Q: The target is Immunity protein 26 from Paenibacillus, or possibly one domain of it: MPKKKIESQMGDIFSIAIDDEKFCYGQIVGMDTIVIYDIVVNEGQSIEDITSSSIMFLVHTTDAYIEDGKWHLLGNAPVSENIEFPQYKTYTLDGYVIINHNSNKLRKENKVEETSLTGKKSYTPNVVEEAVKSKFIRNEETPFTQRFLYTK

The starting minibinder is: SEKERKKYIEAIKKALELIKEVKKIVKKGEYTEKDLYKIIRTNFYIENKLGVSFKEFHENIEEFKKIINQ

The predicted pose of the binder on its target:
Amino acid sequence: MPKKKIESQMGDIFSIAIDDEKFCYGQIVGMDTIVIYDIVVNEGQSIEDITSSSIMFLVHTTDAYIEDGKWHLLGNAPVSENIEFPQYKTYTLDGYVIINHNSNKLRKENKVEETSLTGKKSYTPNVVEEAVKSKFIRNEETPFTQRFLYTK
Amino acid sequence: SEKERKKYIEAIKKALELIKEVKKIVKKGEYTEKDLYKIIRTNFYIENKLGVSFKEFHENIEEFKKIINQ
């Protein structure tokens, strides 16, 4: 049987199985950008309940697990207008460029000491899975899980 | 380990290739969307594989080149 590849879209809602009994949920909210909602259940949840939850993580990762079905696609919902996306700096050999979460240029930065921004980092989907398991199953608050926290 | 050392040397070699490409982009003076994405991915690659910022790599490039030749 030919392998079916799932095409992902902005606003797609998906589930992640985090142990034998429990699931958590995420949404595509930008280019290589997902949120993980602060909800863990042992049974299915409606998209409305998922997207009404607080955001726990905001992280950059690829669609690979959604596309191969390892993260189960559930549906789609509008991306909240209230998400506060971080900005990042990118070294250009002659200075910095400030970018948004979609990697669009916002401005050139000439003074390094005037910005506290970090570089944009992406993580593989398996690292994201480890982070959600660490937070939801093991209840860990470590430097590893803290780097993904949505603080707004 | 020797395996980890080989990976590190290959990462330095790749980083040197990427910096040459970024230099070409910067000399053009204006960045297309693809150019900016290449620069962003170069930053990510160096940070992820070498554990230093792109700026730090660039400022210490001769020290990294010496590692390849050992």

A: All the structures and binding outcomes here are computed, not measured.

Q: The first variant combines I19M, Y31R and F54Y. The binder's I19 grazes target L93, its Y31 rests on T92 and V97, and its F54 on Y91 and L93. Is it true that these mutations would leave binding unaffected?

A: No, predicted binding drops sharply, and no reliable bound structure emerges. Arginine may be a poor partner for the nonpolar V97, but the three mutations cannot be judged separately.

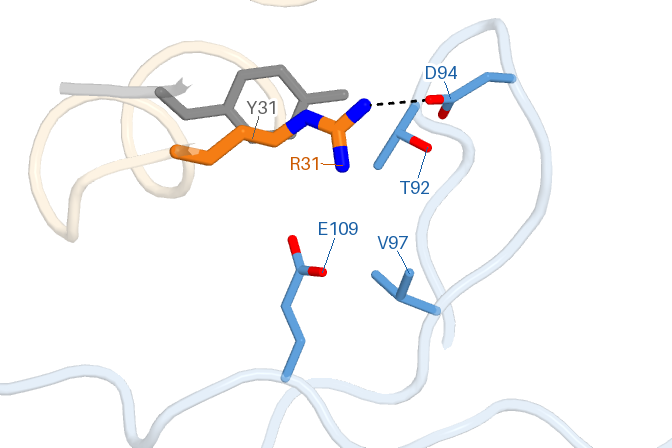
Y31R beside target T92, D94, V97 and E109, with the old side chain gray, the new one orange and target residues blue. Here and below, any dashes link polar atoms that lie close in one sampled model; the text goes by what most predictions agree on, which may be fewer bonds.

Q: The binder's I39, in helix 2, lies against target T92. Is I39T deleterious?

A: Yes, it is predicted to be. The threonine touches both T90 and T92, and binder K55 gains a contact with target V112. Still, threonine is smaller and more polar, so it probably buries less nonpolar surface.

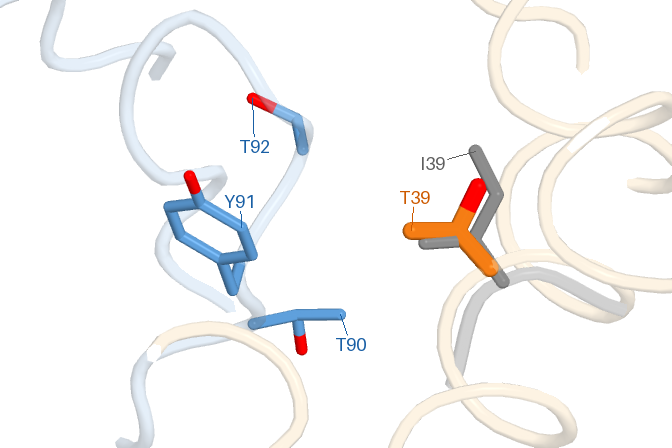
I39T with target T90, Y91 and T92.

Q: In helix 3, the binder's K55 leans on target Y91 and Y96. Is binding better after K55M, or not?

A: It is predicted to be far worse, with no dependable placement on the target. Methionine is similarly long but uncharged, so the lysine's positive charge may matter, perhaps through attraction to the aromatic rings.

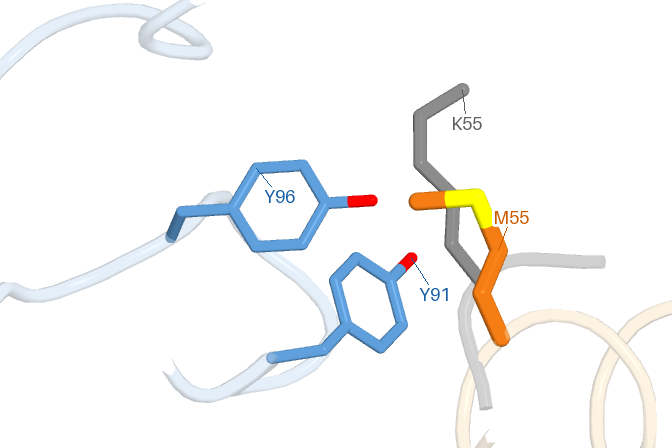
K55M with target Y91 and Y96.

Q: Next come I19L, F44L and F54Y together. Binder I19 skims target L93, F44 lies on K121, and F54 on Y91 and L93. How does this set change binding?

A: It severely erodes predicted binding, leaving the binder's position uncertain. F54Y recurs from the first variant, and its added hydroxyl might fit poorly in a nonpolar contact, but the other mutations could be responsible.

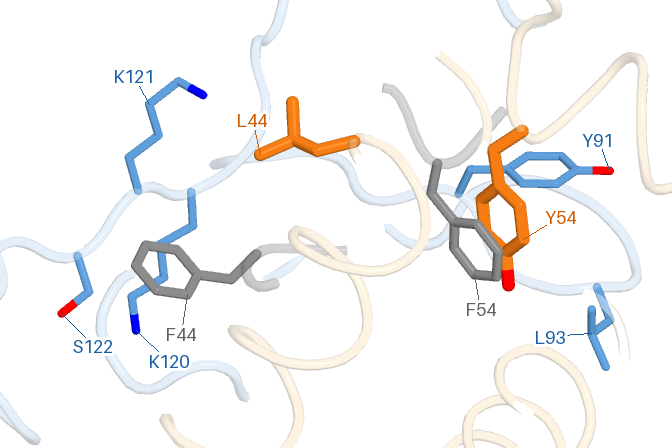
F54Y and F44L with target Y91, L93, K120, K121 and S122.

Q: The binder's H58, in helix 3, hydrogen-bonds to target Y91 and nestles against Y91 and L93. With H58K, would the binder hold on more firmly?

A: No, less firmly in the prediction, which yields no trustworthy complex. A flexible lysine probably cannot replace a compact ring that supplies both a flat surface and a directed hydrogen bond.

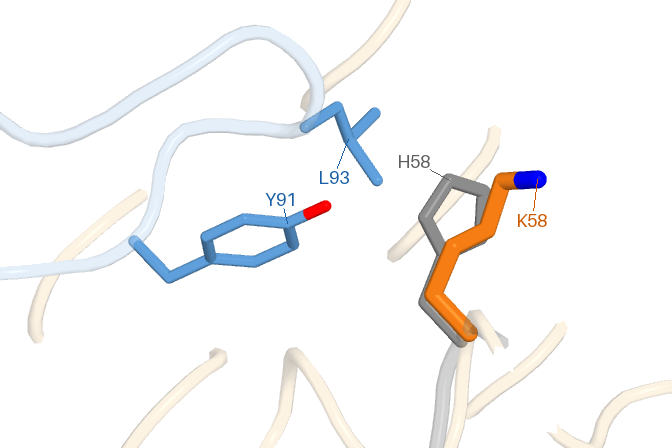
H58K with target Y91 and L93.

Q: Binder V26, in helix 1, touches target T92 and D94, while F54 and K55 sit around target Y91. Do V26A, F54Y and K55P together improve or worsen binding?

A: They worsen predicted binding greatly, and the bound arrangement is unresolved. Proline could distort helix 3, and it removes the lysine. F54Y appears again, but in company, so its own effect remains unknown. The starting sequence is still the working design.

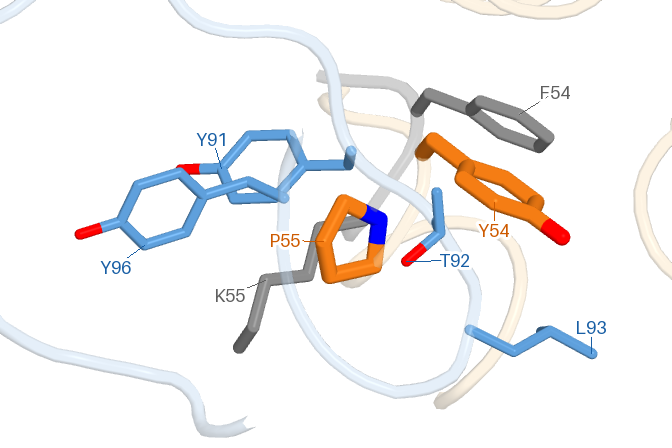
F54Y and K55P with target Y91, T92, L93 and Y96.

Q: Now take Y31F, E33Q and Y37V. The binder's loop residue Y31 rests on target T92 and V97, while E33 and Y37, in helix 2, have no consistent target contact. Would these leave binding unaffected?

A: No, predicted binding rises, and this variant becomes the working design. F31 keeps the tyrosine's contacts, and V37 brushes target M31 and S103. Q33 settles against target M31, S103 and N104 and hydrogen-bonds to the backbone of N102. That new foothold is a plausible explanation, though this variant alone cannot divide the credit.

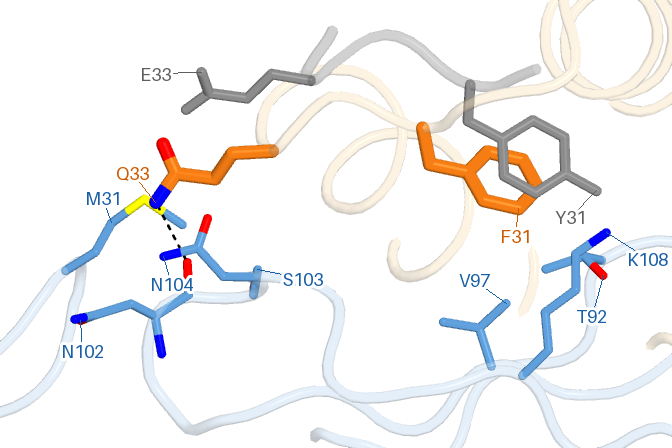
Y31F and E33Q with target M31, T92, V97, N102, S103, N104 and K108.

Q: The binder's new V37 only just reaches target M31 and S103. Is V37A deleterious?

A: Yes, according to the prediction. Alanine makes no lasting target contact, and binder Q33 loses its contact with S103. The valine may help support that glutamine, one helical turn away.

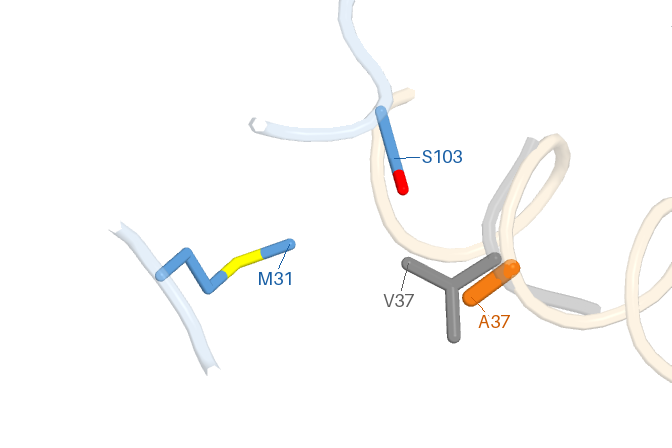
V37A with target M31 and S103.

Q: Back to binder I39, which lies against target T92. Is binding better after I39D, or not?

A: Not better: it is predicted to be much worse, with no convincing bound structure. Burying a charged carboxylate is costly, and as with threonine, the result suggests this spot needs a nonpolar side chain.

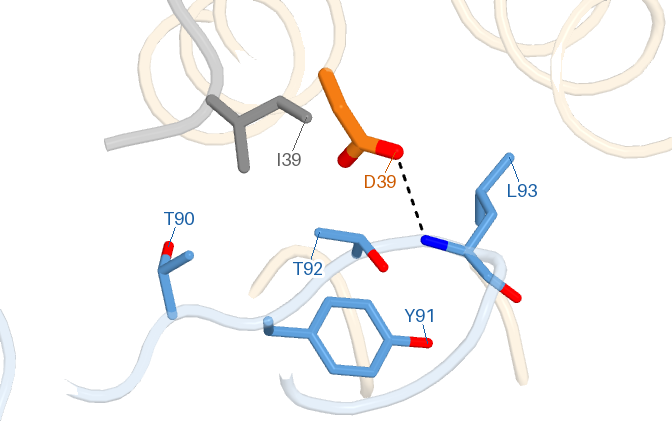
I39D with target T90, Y91, T92 and L93.

Q: Binder N43, in helix 2, hydrogen-bonds to target T90 and the backbone of Y91, and also leans on Y91. F54 and H58 touch Y91 and L93, with H58 hydrogen-bonding to Y91. What do N43Q, F54I and H58F together do to binding?

A: They badly erode it in the prediction, which cannot place the binder reliably. Glutamine may be too long for the asparagine's bonds, isoleucine lacks the aromatic ring, and phenylalanine cannot make the histidine's bond. Any of these could contribute.

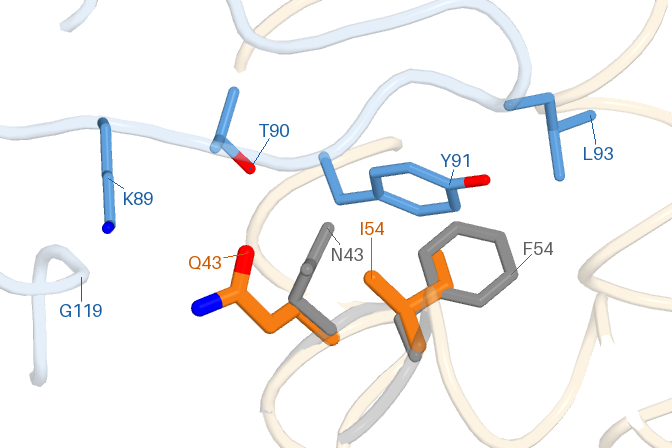
N43Q and F54I laid onto the working design's pose, with target K89, T90, Y91, L93 and G119.

Q: Binder Q33 touches target M31, S103 and N104 and bonds to the N102 backbone. With Q33Y, would the binder grip more firmly?

A: No, its predicted grip is weaker. Tyrosine still meets M31 and S103 but gives up N104 and the hydrogen bond, and binder L36 loses touch with target I99. The rigid ring probably cannot follow this target loop as glutamine does.

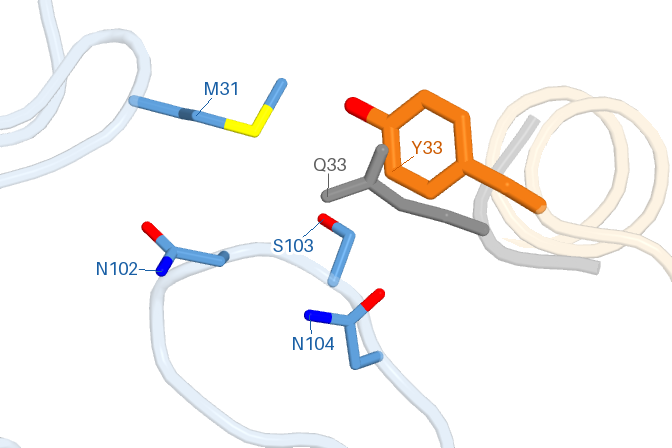
Q33Y with target M31, N102, S103 and N104.

Q: Q33E puts the original glutamate in place of that same glutamine. Does it improve or worsen binding?

A: It worsens predicted binding. Glutamate merely grazes target N104, and the bond to N102 disappears. It has nearly glutamine's shape, but is charged and cannot donate a hydrogen bond. This reversal isolates E33Q as a contributor to the earlier gain.

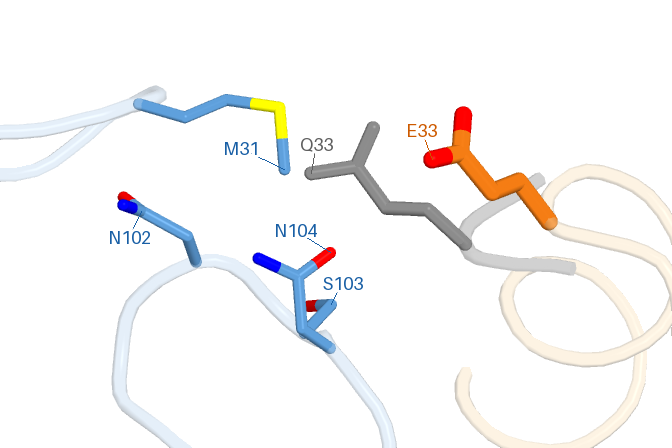
Q33E with target M31, N102, S103 and N104.

Q: In the working design, binder V26 rests against target T92. Is it true that V26N would leave binding unaffected?

A: No, binding is predicted to rise, and V26N joins the working design. The asparagine hydrogen-bonds to the backbone of T92. Its amide likely satisfies an exposed backbone group on this target loop, which valine's side chain cannot do.

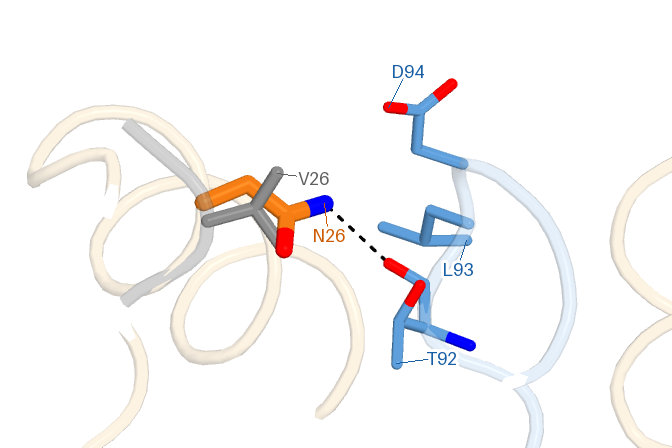
V26N with target T92, L93 and D94.

Q: Binder I39 now contacts both T90 and T92 on the target. Is I39L deleterious?

A: Yes, predicted binding falls. Leucine keeps T92 but loses T90. It matches isoleucine in size and greasiness, so shape seems to matter too. Of the residues tried here, only isoleucine combines nonpolar bulk with a branch next to the backbone.

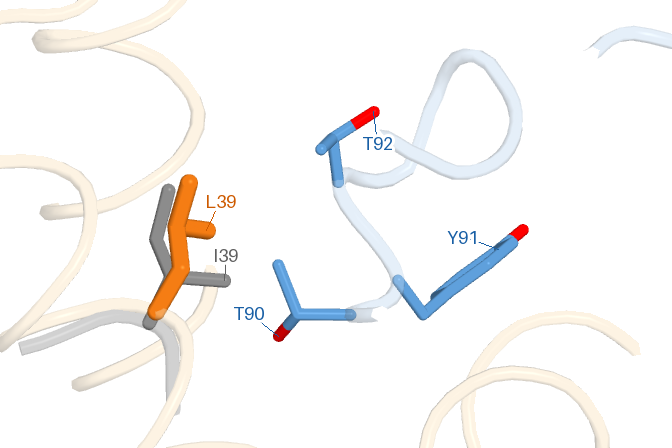
I39L with target T90, Y91 and T92.

Q: At this point binder Q33 touches target M31 and S103 and keeps its bond to the N102 backbone. Is binding better after Q33H, or not?

A: It is worse in the prediction. Histidine retains M31 and S103 but hydrogen-bonds to N104 instead of N102, and binder I40 loses contact with target K120. The two bonds appear not to be interchangeable, since every replacement tried here gives up the one to N102.

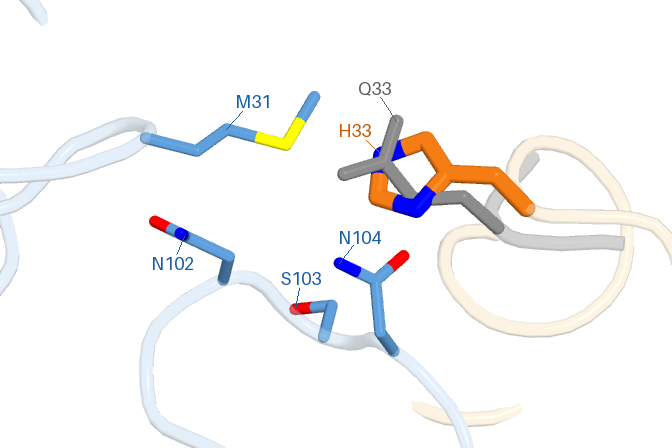
Q33H with target M31, N102, S103 and N104.

Q: With N26 now in the binder, how does Q33E change binding, starting from those same glutamine contacts?

A: It erodes predicted binding, this time heavily. Glutamate again only skims target N104, and binder L36 loses its own contact with N104. The missing amide remains the likely cause, though the contacts do not clearly explain the larger drop.

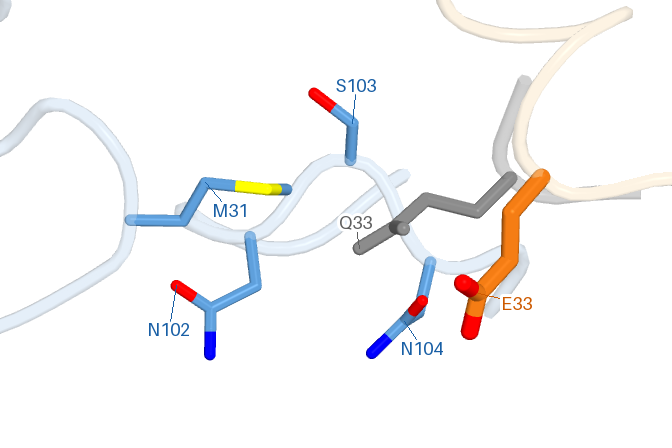
Q33E in the N26-containing binder, with target M31, N102, S103 and N104.

Q: The binder's F44, in helix 2, lies on target K121. With F44N, would the binder hold on more firmly?

A: Yes, more firmly in the prediction, so F44N is carried forward. Asparagine hydrogen-bonds to the backbone of target K120, although binder L36 loses contact with N104. A small polar side chain probably suits this lysine-bearing loop better than a large hydrophobic ring.

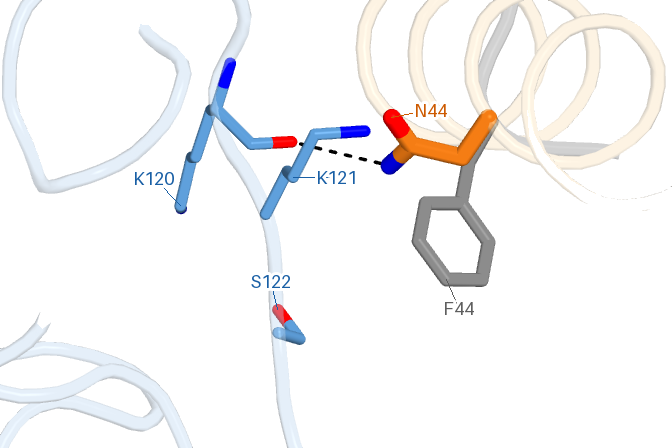
F44N with target K120, K121 and S122.

Q: Which design comes out best overall?

A: The one carrying V26N, Y31F, E33Q, Y37V and F44N. It is predicted to bind far better than the start, with a confidently modelled interface. Its sequence is: SEKERKKYIEAIKKALELIKEVKKINKKGEFTQKDLVKIIRTNNYIENKLGVSFKEFHENIEEFKKIINQ

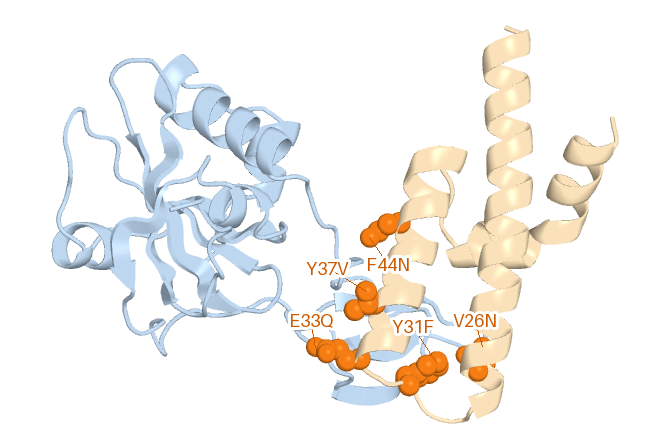
The whole final complex, with the target pale blue, the binder pale orange and the side chains that differ from the start as orange spheres.

Q: What does this target want from a binder?

A: The predictions favor close packing around the target's stretch from T90 to I99. Binder V22 covers L93, F31 covers T92 and V97, L36 and I40 meet I99, and I39 fits against T90 and T92, where isoleucine beats each alternative tried. Target Y91 is surrounded by binder N43, F54, K55 and H58. Single mutations support keeping the lysine and histidine, while N43 and F54 change only in combinations, so their individual importance is less certain.

Around that core, the predictions favor neutral amides that hydrogen-bond to the backbone of target loops: binder N26 to T92, Q33 to N102, and N44 to K120. Valine does better than alanine at binder position 37, and binder E47 forms a salt bridge with target K121 in the final model, though its contribution is untested.

On the binder, the predictions argue against polar, charged or differently branched side chains at 39, rings or a negative charge at 33, removing the charge at 55, and replacing the ring at 58 with lysine.